# Reading an antibody interface on a UPF0033 domain

The surface covered by this antibody Fv spanned strands, loops and a helical stretch of a UPF0033 domain-containing protein from Betaproteobacteria. All structures were computed, and each reported effect rests on a prediction model's interface score rather than a measurement.

Target: MSEPHSDETLDVIGLNCPMPILRAKKALAAMEAGKILKVLATDKNAPDDFAAFCRQTGHQLLQVHNGEDGVMQMWVKHR

Starting design: VH: DVQLQESGPGLVKPSQSLSLTCSVTGYSIFSGYVWSWIRQFPGNKLEWMGYILNERITRFNPSLKSRFSITRDTSKNQFFLKLNSVTTEDTATYYCTRRGIHQRYNIFWGQGTSVTVSS VL: DIQLTQTTSSLSASLGDRVTISCRASQDIDGFLNWYQQKPDGTVKLLIYYASRLASGVPSRFTASGSGRDYSLAISNLEQEDIATYFCQQVENTPLTFGGGTKLEIK

Computed backbone of the complex, before any changes:
């Protein structure tokens, strides 16, 4: 199974809390409802932070993939 | 210490594909690094072409994505660019670079290889 | 895409001088700007990362500052080895982009 579809990609590799969430919030604000943002992150806290962010905003965290190189991929669907 | 060296043809005809190799010495290609191609046009303009982290994670400049790919061969300690359907506008010096996954700056650069696209 | 403008494409100065090279971004890049030196033979070296942080092995006569959209690199006490082209690069968002370069010549 290949990765989920995404409409935009946000590269926050090398950025730490709170930057990944702040950048994702900005990116999602420029996207239409139902569109999917793929996030590339290296902050170990990112999966938990994005889960909380999605709960608070109504966005949907579709999938988290913890990569072998310390890079995580997350797919966030705009509410 | 880590050294990067670009290699490939110096002359390519329009409509053909350009293939370049970046050879890495002094260290092995493995997890934790981001490998990039950057090119410099006549007149000095630099363009970030893209990077490969692994086979699942690549990012390309949107201006190139349909023509451009990056691959790697960890057993040969090399990564590659392929640029299809070249035109004279692809004439440039091509650089390969490395950065760590926690950095957004490139310390290690190859020396560059000059490519001319001409009939 | 984020565009970077180095309004001065070429500078001529004397040994011992101080020069300043400017870089302006088309939008706020939050200090995510690097400076590179390219020698005449084409070799490239990182000078400054994240607006103001001096890279290892770079002489302290190189300094940099800036925030938001406006950034600068200063070189004090110019030496012959400083003959090069200087590029800014934003790393706020992909595609990563470079300024047009500022070529420094010493009289």
């Amino acid at each position: 199974m290949s990765e989920p579809h995404s409409d935009e990609t946000l590269d926050v590799i090398g950025l730490n809390c709170p930057m990944p969430i702040l950048r994702a919030k900005k990116a999602l604000a420029a996207m239409e409802a139902g569109k999917i943002l793929k996030v590339l992150a290296t902050d170990k806290n990112a999966p938990d932070d994005f889960a909380a962010f999605c709960r608070q905003t109504g966005h949907q965290l579709l999938q988290v993939h913890n990569g072998e190189d310390g890079v995580m991929q997350m797919w966030v669907k705009h509410r | 210490d880590v050294q990067l060296q670009e290699s490939g043809p110096g002359l390519v005809k329009p409509s053909q594909s350009l293939s370049l190799t970046c050879s890495v010495t002094g260290y092995s290609i493995f997890s934790g690094y981001v490998w990039s191609w950057i090119r410099q046009f006549p007149g000095n303009k630099l363009e970030w072409m893209g990077y490969i982290l692994n086979e699942r994670i690549t990012r390309f400049n949107p201006s190139l994505k349909s023509r451009f790919s990056i691959t790697r061969d960890t057993s040969k300690n090399q990564f590659f660019l392929k640029l299809n359907s070249v035109t004279t506008e692809d004439t440039a010096t091509y650089y390969c670079t490395r950065r760590g996954i926690h950095q957004r700056y490139n310390i290690f650069w190859g020396q560059g290889t000059s490519v001319t696209v001409s009939s | 895409d984020i565009q970077l403008t180095q309004t001065t494409s070429s500078l001529s100065a004397s040994l011992g001088d101080r020069v300043t090279i400017s870089c302006r971004a088309s939008q706020d890049i939050d200090g995510f700007l690097n400076w590179y030196q390219q020698k005449p033979d084409g070799t490239v070296k990182l000078l400054i990362y994240y607006a103001s942080r001096l890279a290892s092995g770079v002489p302290s006569r190189f300094t940099a500052s800036g925030s938001g959209r406006d950034y600068s690199l200063a070189i004090s006490n110019l030496e012959q080895e400083d003959i090069a082209t200087y590029f800014c690069q934003q790393v706020e968002n992909t595609p990563l982009t470079f300024g047009g370069g500022t070529k420094l010549e010493i009289k």

Residues are numbered sequentially along each chain. Antibody residues are labelled heavy or light, and all others belong to the target. At the start, the heavy chain covered the area around target Asp11, Gly14 and Asp69, while the light chain met Leu15, Met19 and Arg23.

## 1. Heavy p.Arg104Phe

With heavy p.Arg104Phe, the modelled interface deteriorated sharply. In CDR-H3, heavy Arg104 had formed a salt bridge with target Asp11, hydrogen-bonded to the backbone of Asp11 and Ile13, and rested against Leu15. Phenylalanine has neither the charge nor the hydrogen-bond donors for that role, and the variant could not be placed reliably.

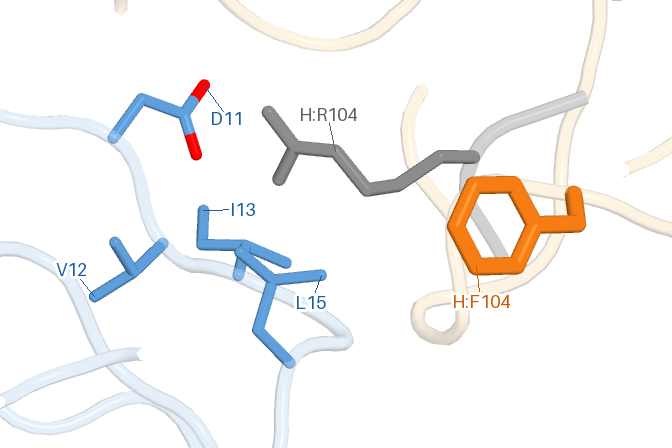
Heavy p.Arg104Phe is overlaid on the earlier pose near target Asp11, Ile13 and Leu15, with the old side chain gray, the new one orange and target residues blue. Each close-up shows one of several predicted models, with close polar atoms joined by dashes; the description keeps to bonds found in a majority of the models.

## 2. Light p.Asp30Tyr and p.Asn93Glu

Together, light p.Asp30Tyr and p.Asn93Glu were predicted to strengthen binding, and both were carried forward. Light Asp30 in CDR-L1 had formed a salt bridge with target Arg23, which the tyrosine only grazed. Light position 93, in CDR-L3, made no consistent contact before or after. These contacts did not explain the gain, and neither mutation could be credited alone.

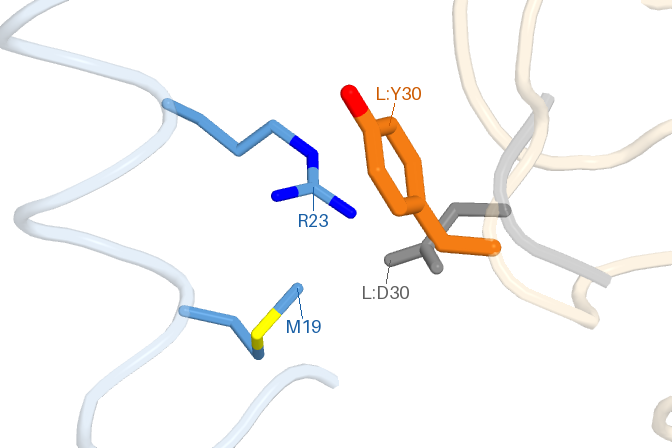
Light p.Asp30Tyr is shown with target Met19 and Arg23.

## 3. Heavy p.Tyr51Ser

Heavy p.Tyr51Ser was inferior by the score to the best design so far. The tyrosine in CDR-H2 had hydrogen-bonded to target Asp11, and serine's hydroxyl was probably too close to the backbone to reach it. Heavy Arg59 gained a salt bridge with Asp11 but lost contact with Leu40.

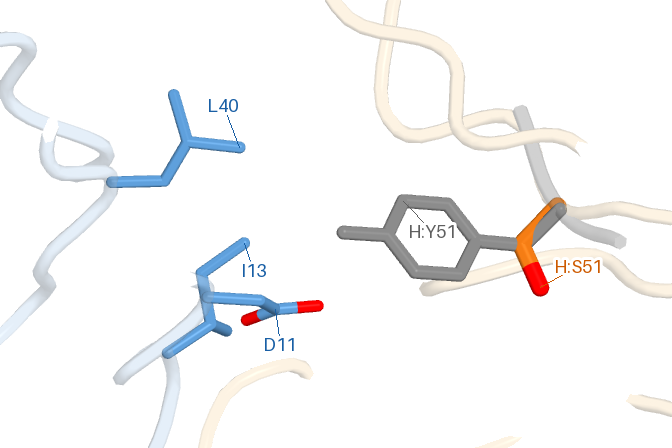
Heavy p.Tyr51Ser is shown with target Asp11, Ile13 and Leu40.

## 4. Light p.Glu92Leu

The modelled interface improved with light p.Glu92Leu, making this the best design so far. Leucine gave up the glutamate's salt bridge with target Arg23 but still lay against that residue, whose long stem can suit a nonpolar neighbour. Light Tyr30 and Phe32 gained contact with Met19, and heavy Tyr51 nestled against Asp11. In this design light Glu93 formed a salt bridge with Arg23, so the charge pairing may simply have moved next door.

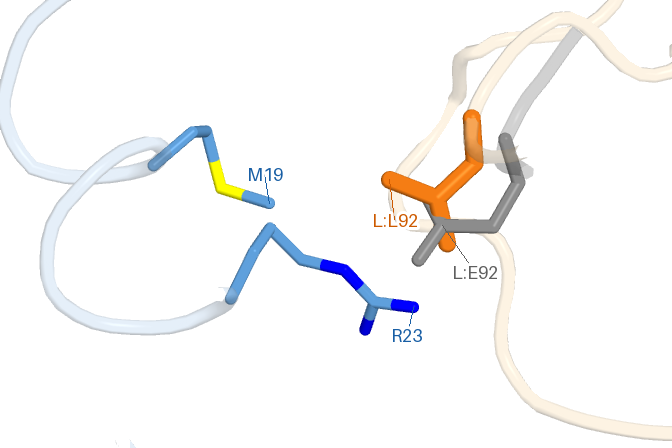
Light p.Glu92Leu is shown with target Met19 and Arg23.

## 5. Heavy p.Ile57Ser

Heavy p.Ile57Ser was predicted to weaken binding and was dropped. The CDR-H2 isoleucine had leaned on Val71 in a target strand, whereas serine merely brushed Leu40. A small polar side chain probably left this hydrophobic patch poorly covered.

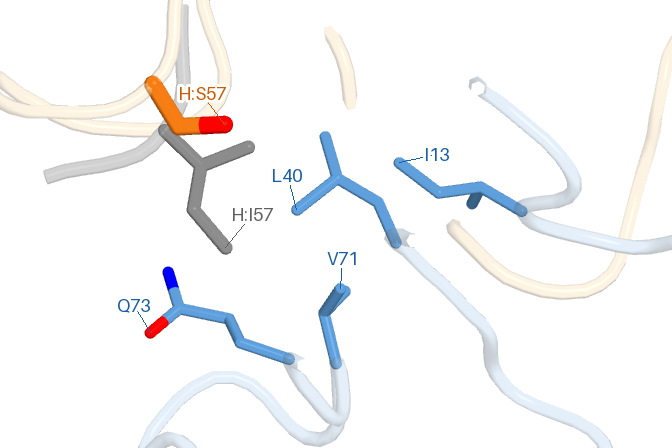
Heavy p.Ile57Ser is shown with target Leu40 and Val71.

## 6. Light p.Glu93Leu

Light p.Glu93Leu proved far inferior by the score. It removed the salt bridge with target Arg23, and no dependable binding arrangement emerged. With the acids at light positions 30 and 92 already gone, this glutamate had probably become the arginine's key partner.

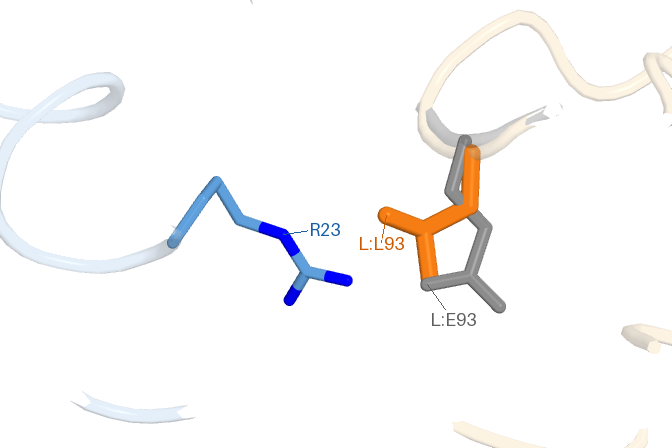
Light p.Glu93Leu is overlaid on the earlier pose beside target Arg23.

## 7. Heavy p.Tyr51Asn

After heavy p.Tyr51Asn, the modelled interface deteriorated greatly. Asparagine kept neither the tyrosine's hydrogen bond to target Asp11 nor its packing there. Heavy Ile101 also lost its backbone hydrogen bond with Gly14 and its contact with Gly70, and light Thr94 parted from Asp11. As with serine, polarity without reach appeared insufficient.

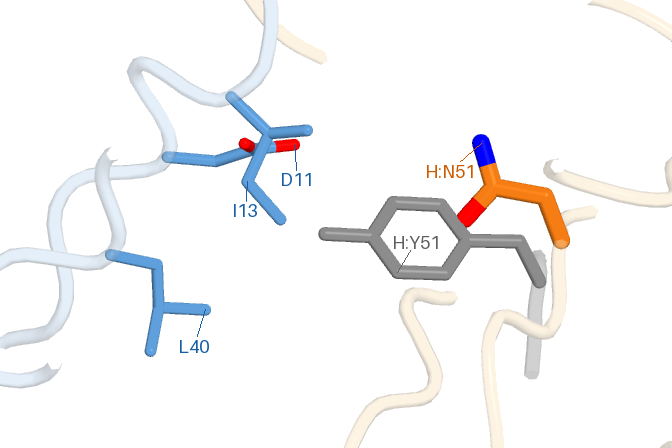
Heavy p.Tyr51Asn is shown with target Asp11, Ile13 and Leu40.

## 8. Heavy p.Arg104Tyr

Heavy p.Arg104Tyr was predicted to weaken binding severely. Tyrosine retained a hydrogen bond to the backbone of target Ile13, but the arginine's bonds to Asp11 and its packing against Val12 and Leu15 disappeared. Light Thr94 lost Asp11 too. Both aromatic replacements suggested that this site needed arginine's positive charge and spread of donors.

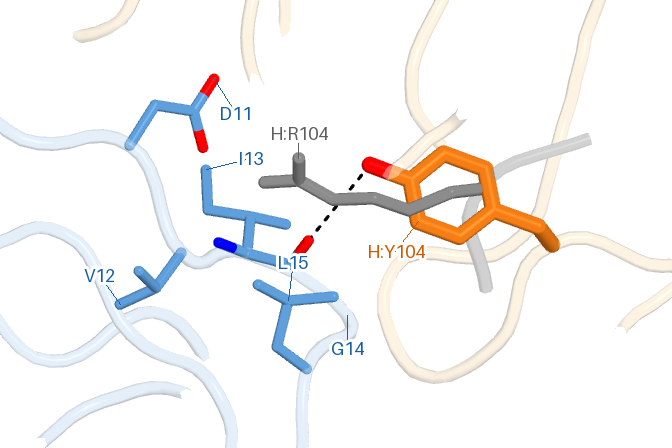
Heavy p.Arg104Tyr is shown with target Asp11, Val12, Ile13 and Leu15.

## 9. Light p.Val91Ser

Light p.Val91Ser left the score essentially unchanged and was not retained. Neither side chain at this CDR-L3 position engaged the target consistently. Heavy Arg104 lost its hydrogen bond to the backbone of target Asp11, at no evident cost.

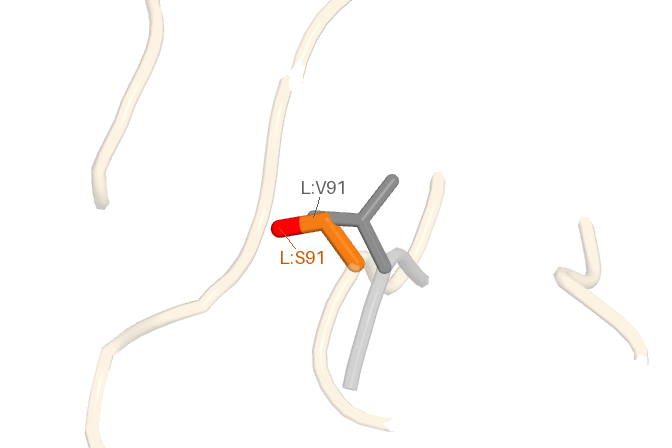
Light p.Val91Ser is shown with no target residue close enough to be drawn.

## 10. Heavy p.His102Lys

Heavy p.His102Lys was superior by the score and became the best design so far. Histidine had only skimmed target Gly14 and Thr42, while lysine settled against both, perhaps because its flexible chain fitted these loops better. Heavy Ile101 gained contact with Asp69 but lost Thr42 and its backbone bond with Gly14, and heavy Leu53 lost Val71. The gain thus accompanied a rearrangement of contacts.

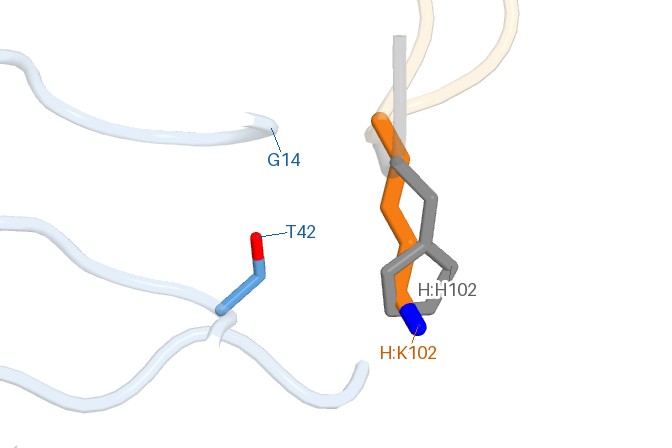
Heavy p.His102Lys is shown with target Gly14 and Thr42.

## 11. Light p.Glu93His

A large weakening of binding was predicted for light p.Glu93His. Histidine could not supply the negative charge that had paired with target Arg23, and the complex was modelled without confidence. Since a polar ring and leucine had both fared badly, charge seemed to be what mattered here.

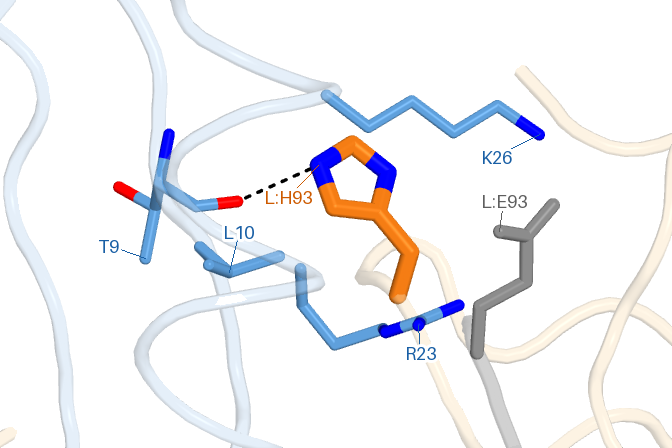
Light p.Glu93His is shown with target Thr9, Leu10, Arg23 and Lys26.

## 12. Heavy p.Ile101Leu and p.Gln103Gly

Combining heavy p.Ile101Leu with p.Gln103Gly made the modelled interface deteriorate steeply. Heavy Ile101 had rested against target Asp69, while heavy Gln103 had no regular partner. The variant's placement was uncertain. Altered branching or a looser CDR-H3 could have been responsible, but the two effects could not be separated.

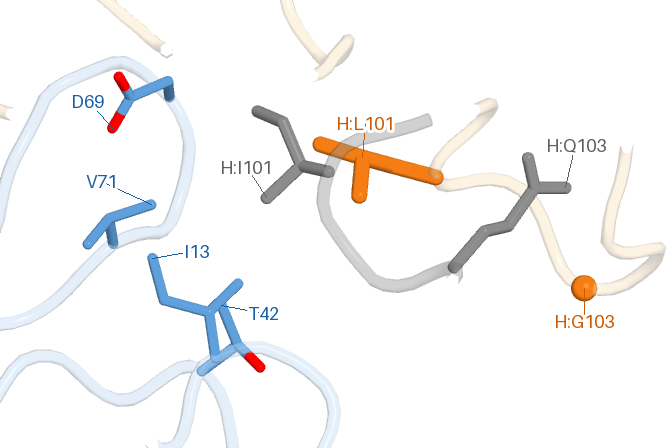
Heavy p.Ile101Leu and p.Gln103Gly are overlaid on the earlier pose near target Ile13, Thr42, Asp69 and Val71.

## 13. Heavy p.Gln103Gly and light p.Phe32Tyr

The pairing of heavy p.Gln103Gly and light p.Phe32Tyr was inferior by the score. Light Tyr32 preserved the ring's contacts with target Leu15 and Met19 and added a hydrogen bond to the Asn16 backbone, while the glycine grazed Gly14. Among other shifts, heavy Ile101 regained its backbone bond with Gly14 but lost Asp69, and heavy Lys102 lost Thr42. Added hydrogen bonds did not ensure a gain, and neither mutation could be singled out.

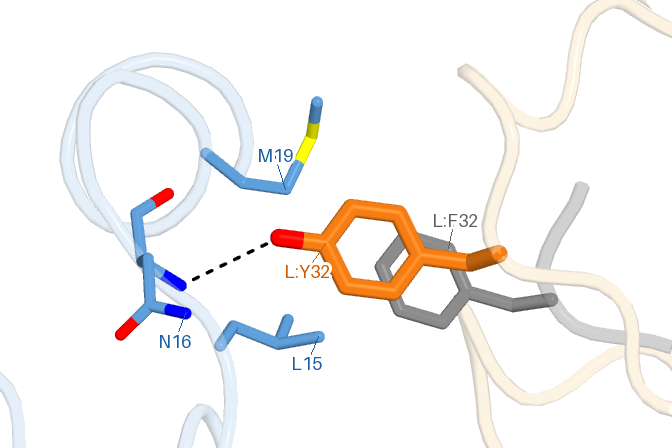
Light p.Phe32Tyr is shown with target Leu15, Asn16 and Met19.

## 14. Heavy p.Arg59Met and p.Gln103Gly

With heavy p.Arg59Met and p.Gln103Gly, the modelled interface held about level, and neither was kept. In CDR-H2, methionine lost the arginine's hydrogen bond to the backbone of target Thr9 but lay against Thr9 and Asp11. The glycine again brushed Gly14. New contacts from heavy Leu53 to Val71 and heavy Ile57 to Leu40 and Gln73 may have offset the loss of Asp69 by heavy Ile101 and of Thr42 by heavy Lys102. The glycine was therefore tolerable in at least this setting.

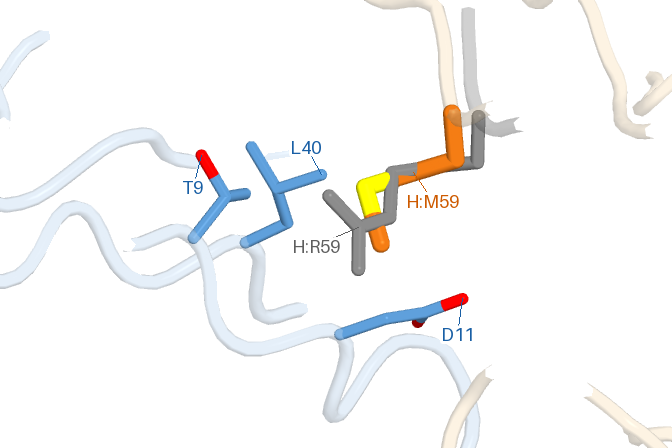
Heavy p.Arg59Met is shown with target Thr9, Asp11 and Leu40.

## 15. Heavy p.Ile101Phe

By the score, heavy p.Ile101Phe was greatly inferior. Isoleucine had fitted against target Asp69, but phenylalanine yielded no trustworthy complex. Taken with the leucine-containing variant, this suggested that isoleucine's shape mattered beyond its hydrophobicity.

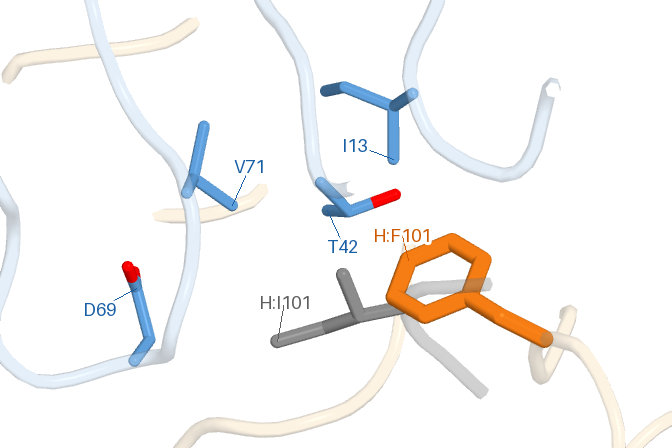
Heavy p.Ile101Phe is overlaid on the earlier pose near target Ile13, Thr42, Asp69 and Val71.

## 16. Light p.Tyr30Phe

Light p.Tyr30Phe made little difference to predicted binding, so the tyrosine stayed. Both rings lay against target Met19, a common pairing of aromatic and sulfur-bearing side chains. The hydroxyl appeared dispensable.

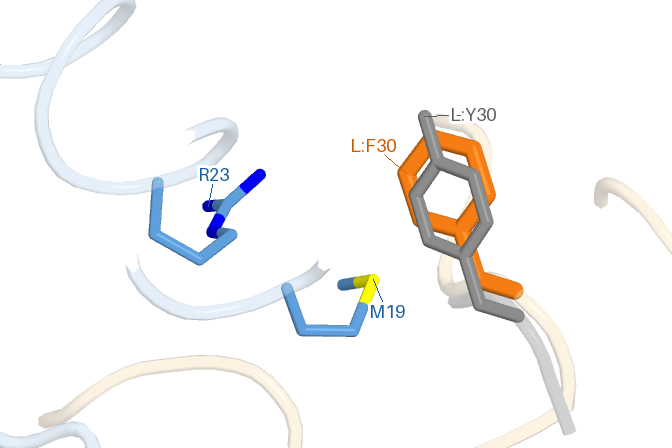
Light p.Tyr30Phe is shown with target Met19 and Arg23.

## 17. Heavy p.Tyr51Leu

The modelled interface deteriorated drastically with heavy p.Tyr51Leu. Leucine could not hydrogen-bond to target Asp11 as tyrosine had, and its placement remained unresolved. Alongside serine and asparagine, it suggested that the position needed both length and a donor.

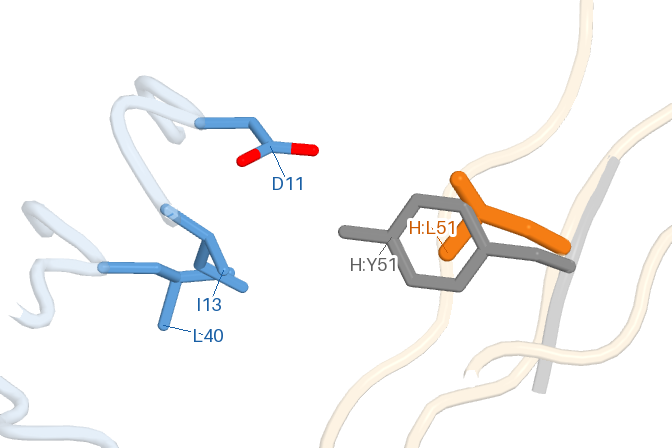
Heavy p.Tyr51Leu is overlaid on the earlier pose near target Asp11, Ile13 and Leu40.

## The resulting design

The best design overall came from variant 10 and carried light p.Asp30Tyr, p.Glu92Leu and p.Asn93Glu with heavy p.His102Lys. It was far superior to the start by the score, and its interface was modelled with confidence.

Final design: VH: DVQLQESGPGLVKPSQSLSLTCSVTGYSIFSGYVWSWIRQFPGNKLEWMGYILNERITRFNPSLKSRFSITRDTSKNQFFLKLNSVTTEDTATYYCTRRGIKQRYNIFWGQGTSVTVSS VL: DIQLTQTTSSLSASLGDRVTISCRASQDIYGFLNWYQQKPDGTVKLLIYYASRLASGVPSRFTASGSGRDYSLAISNLEQEDIATYFCQQVLETPLTFGGGTKLEIK

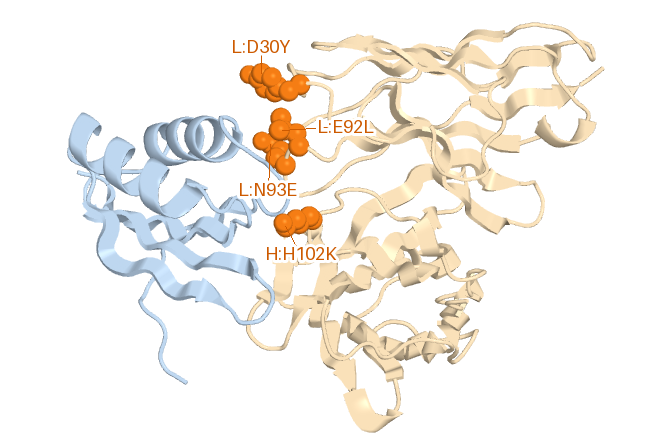
The final complex is shown with the target pale blue, the antibody pale orange and the side chains that differ from the start as orange spheres.

## What this target wants from a binder

The predictions favored polar anchors at two charged target residues. Asp11 was best served by heavy Arg104, which also bonded to the nearby backbone, and by the long reach of heavy Tyr51's hydroxyl. Arg23 was best served by an acid at light position 93, with leucine beside it at light position 92.

Around these anchors, the predictions favored close packing: aromatic rings at light positions 30 and 32 over target Met19 and Leu15, heavy Ile57 against Val71, heavy Ile101 against Asp69, and heavy Lys102 along Gly14 and Thr42.

They argued against aromatics at heavy positions 101 and 104, shorter side chains at heavy position 51, serine at heavy position 57, and removing the charge of light Glu93. Extra salt bridges and hydrogen bonds did not by themselves ensure stronger predicted binding.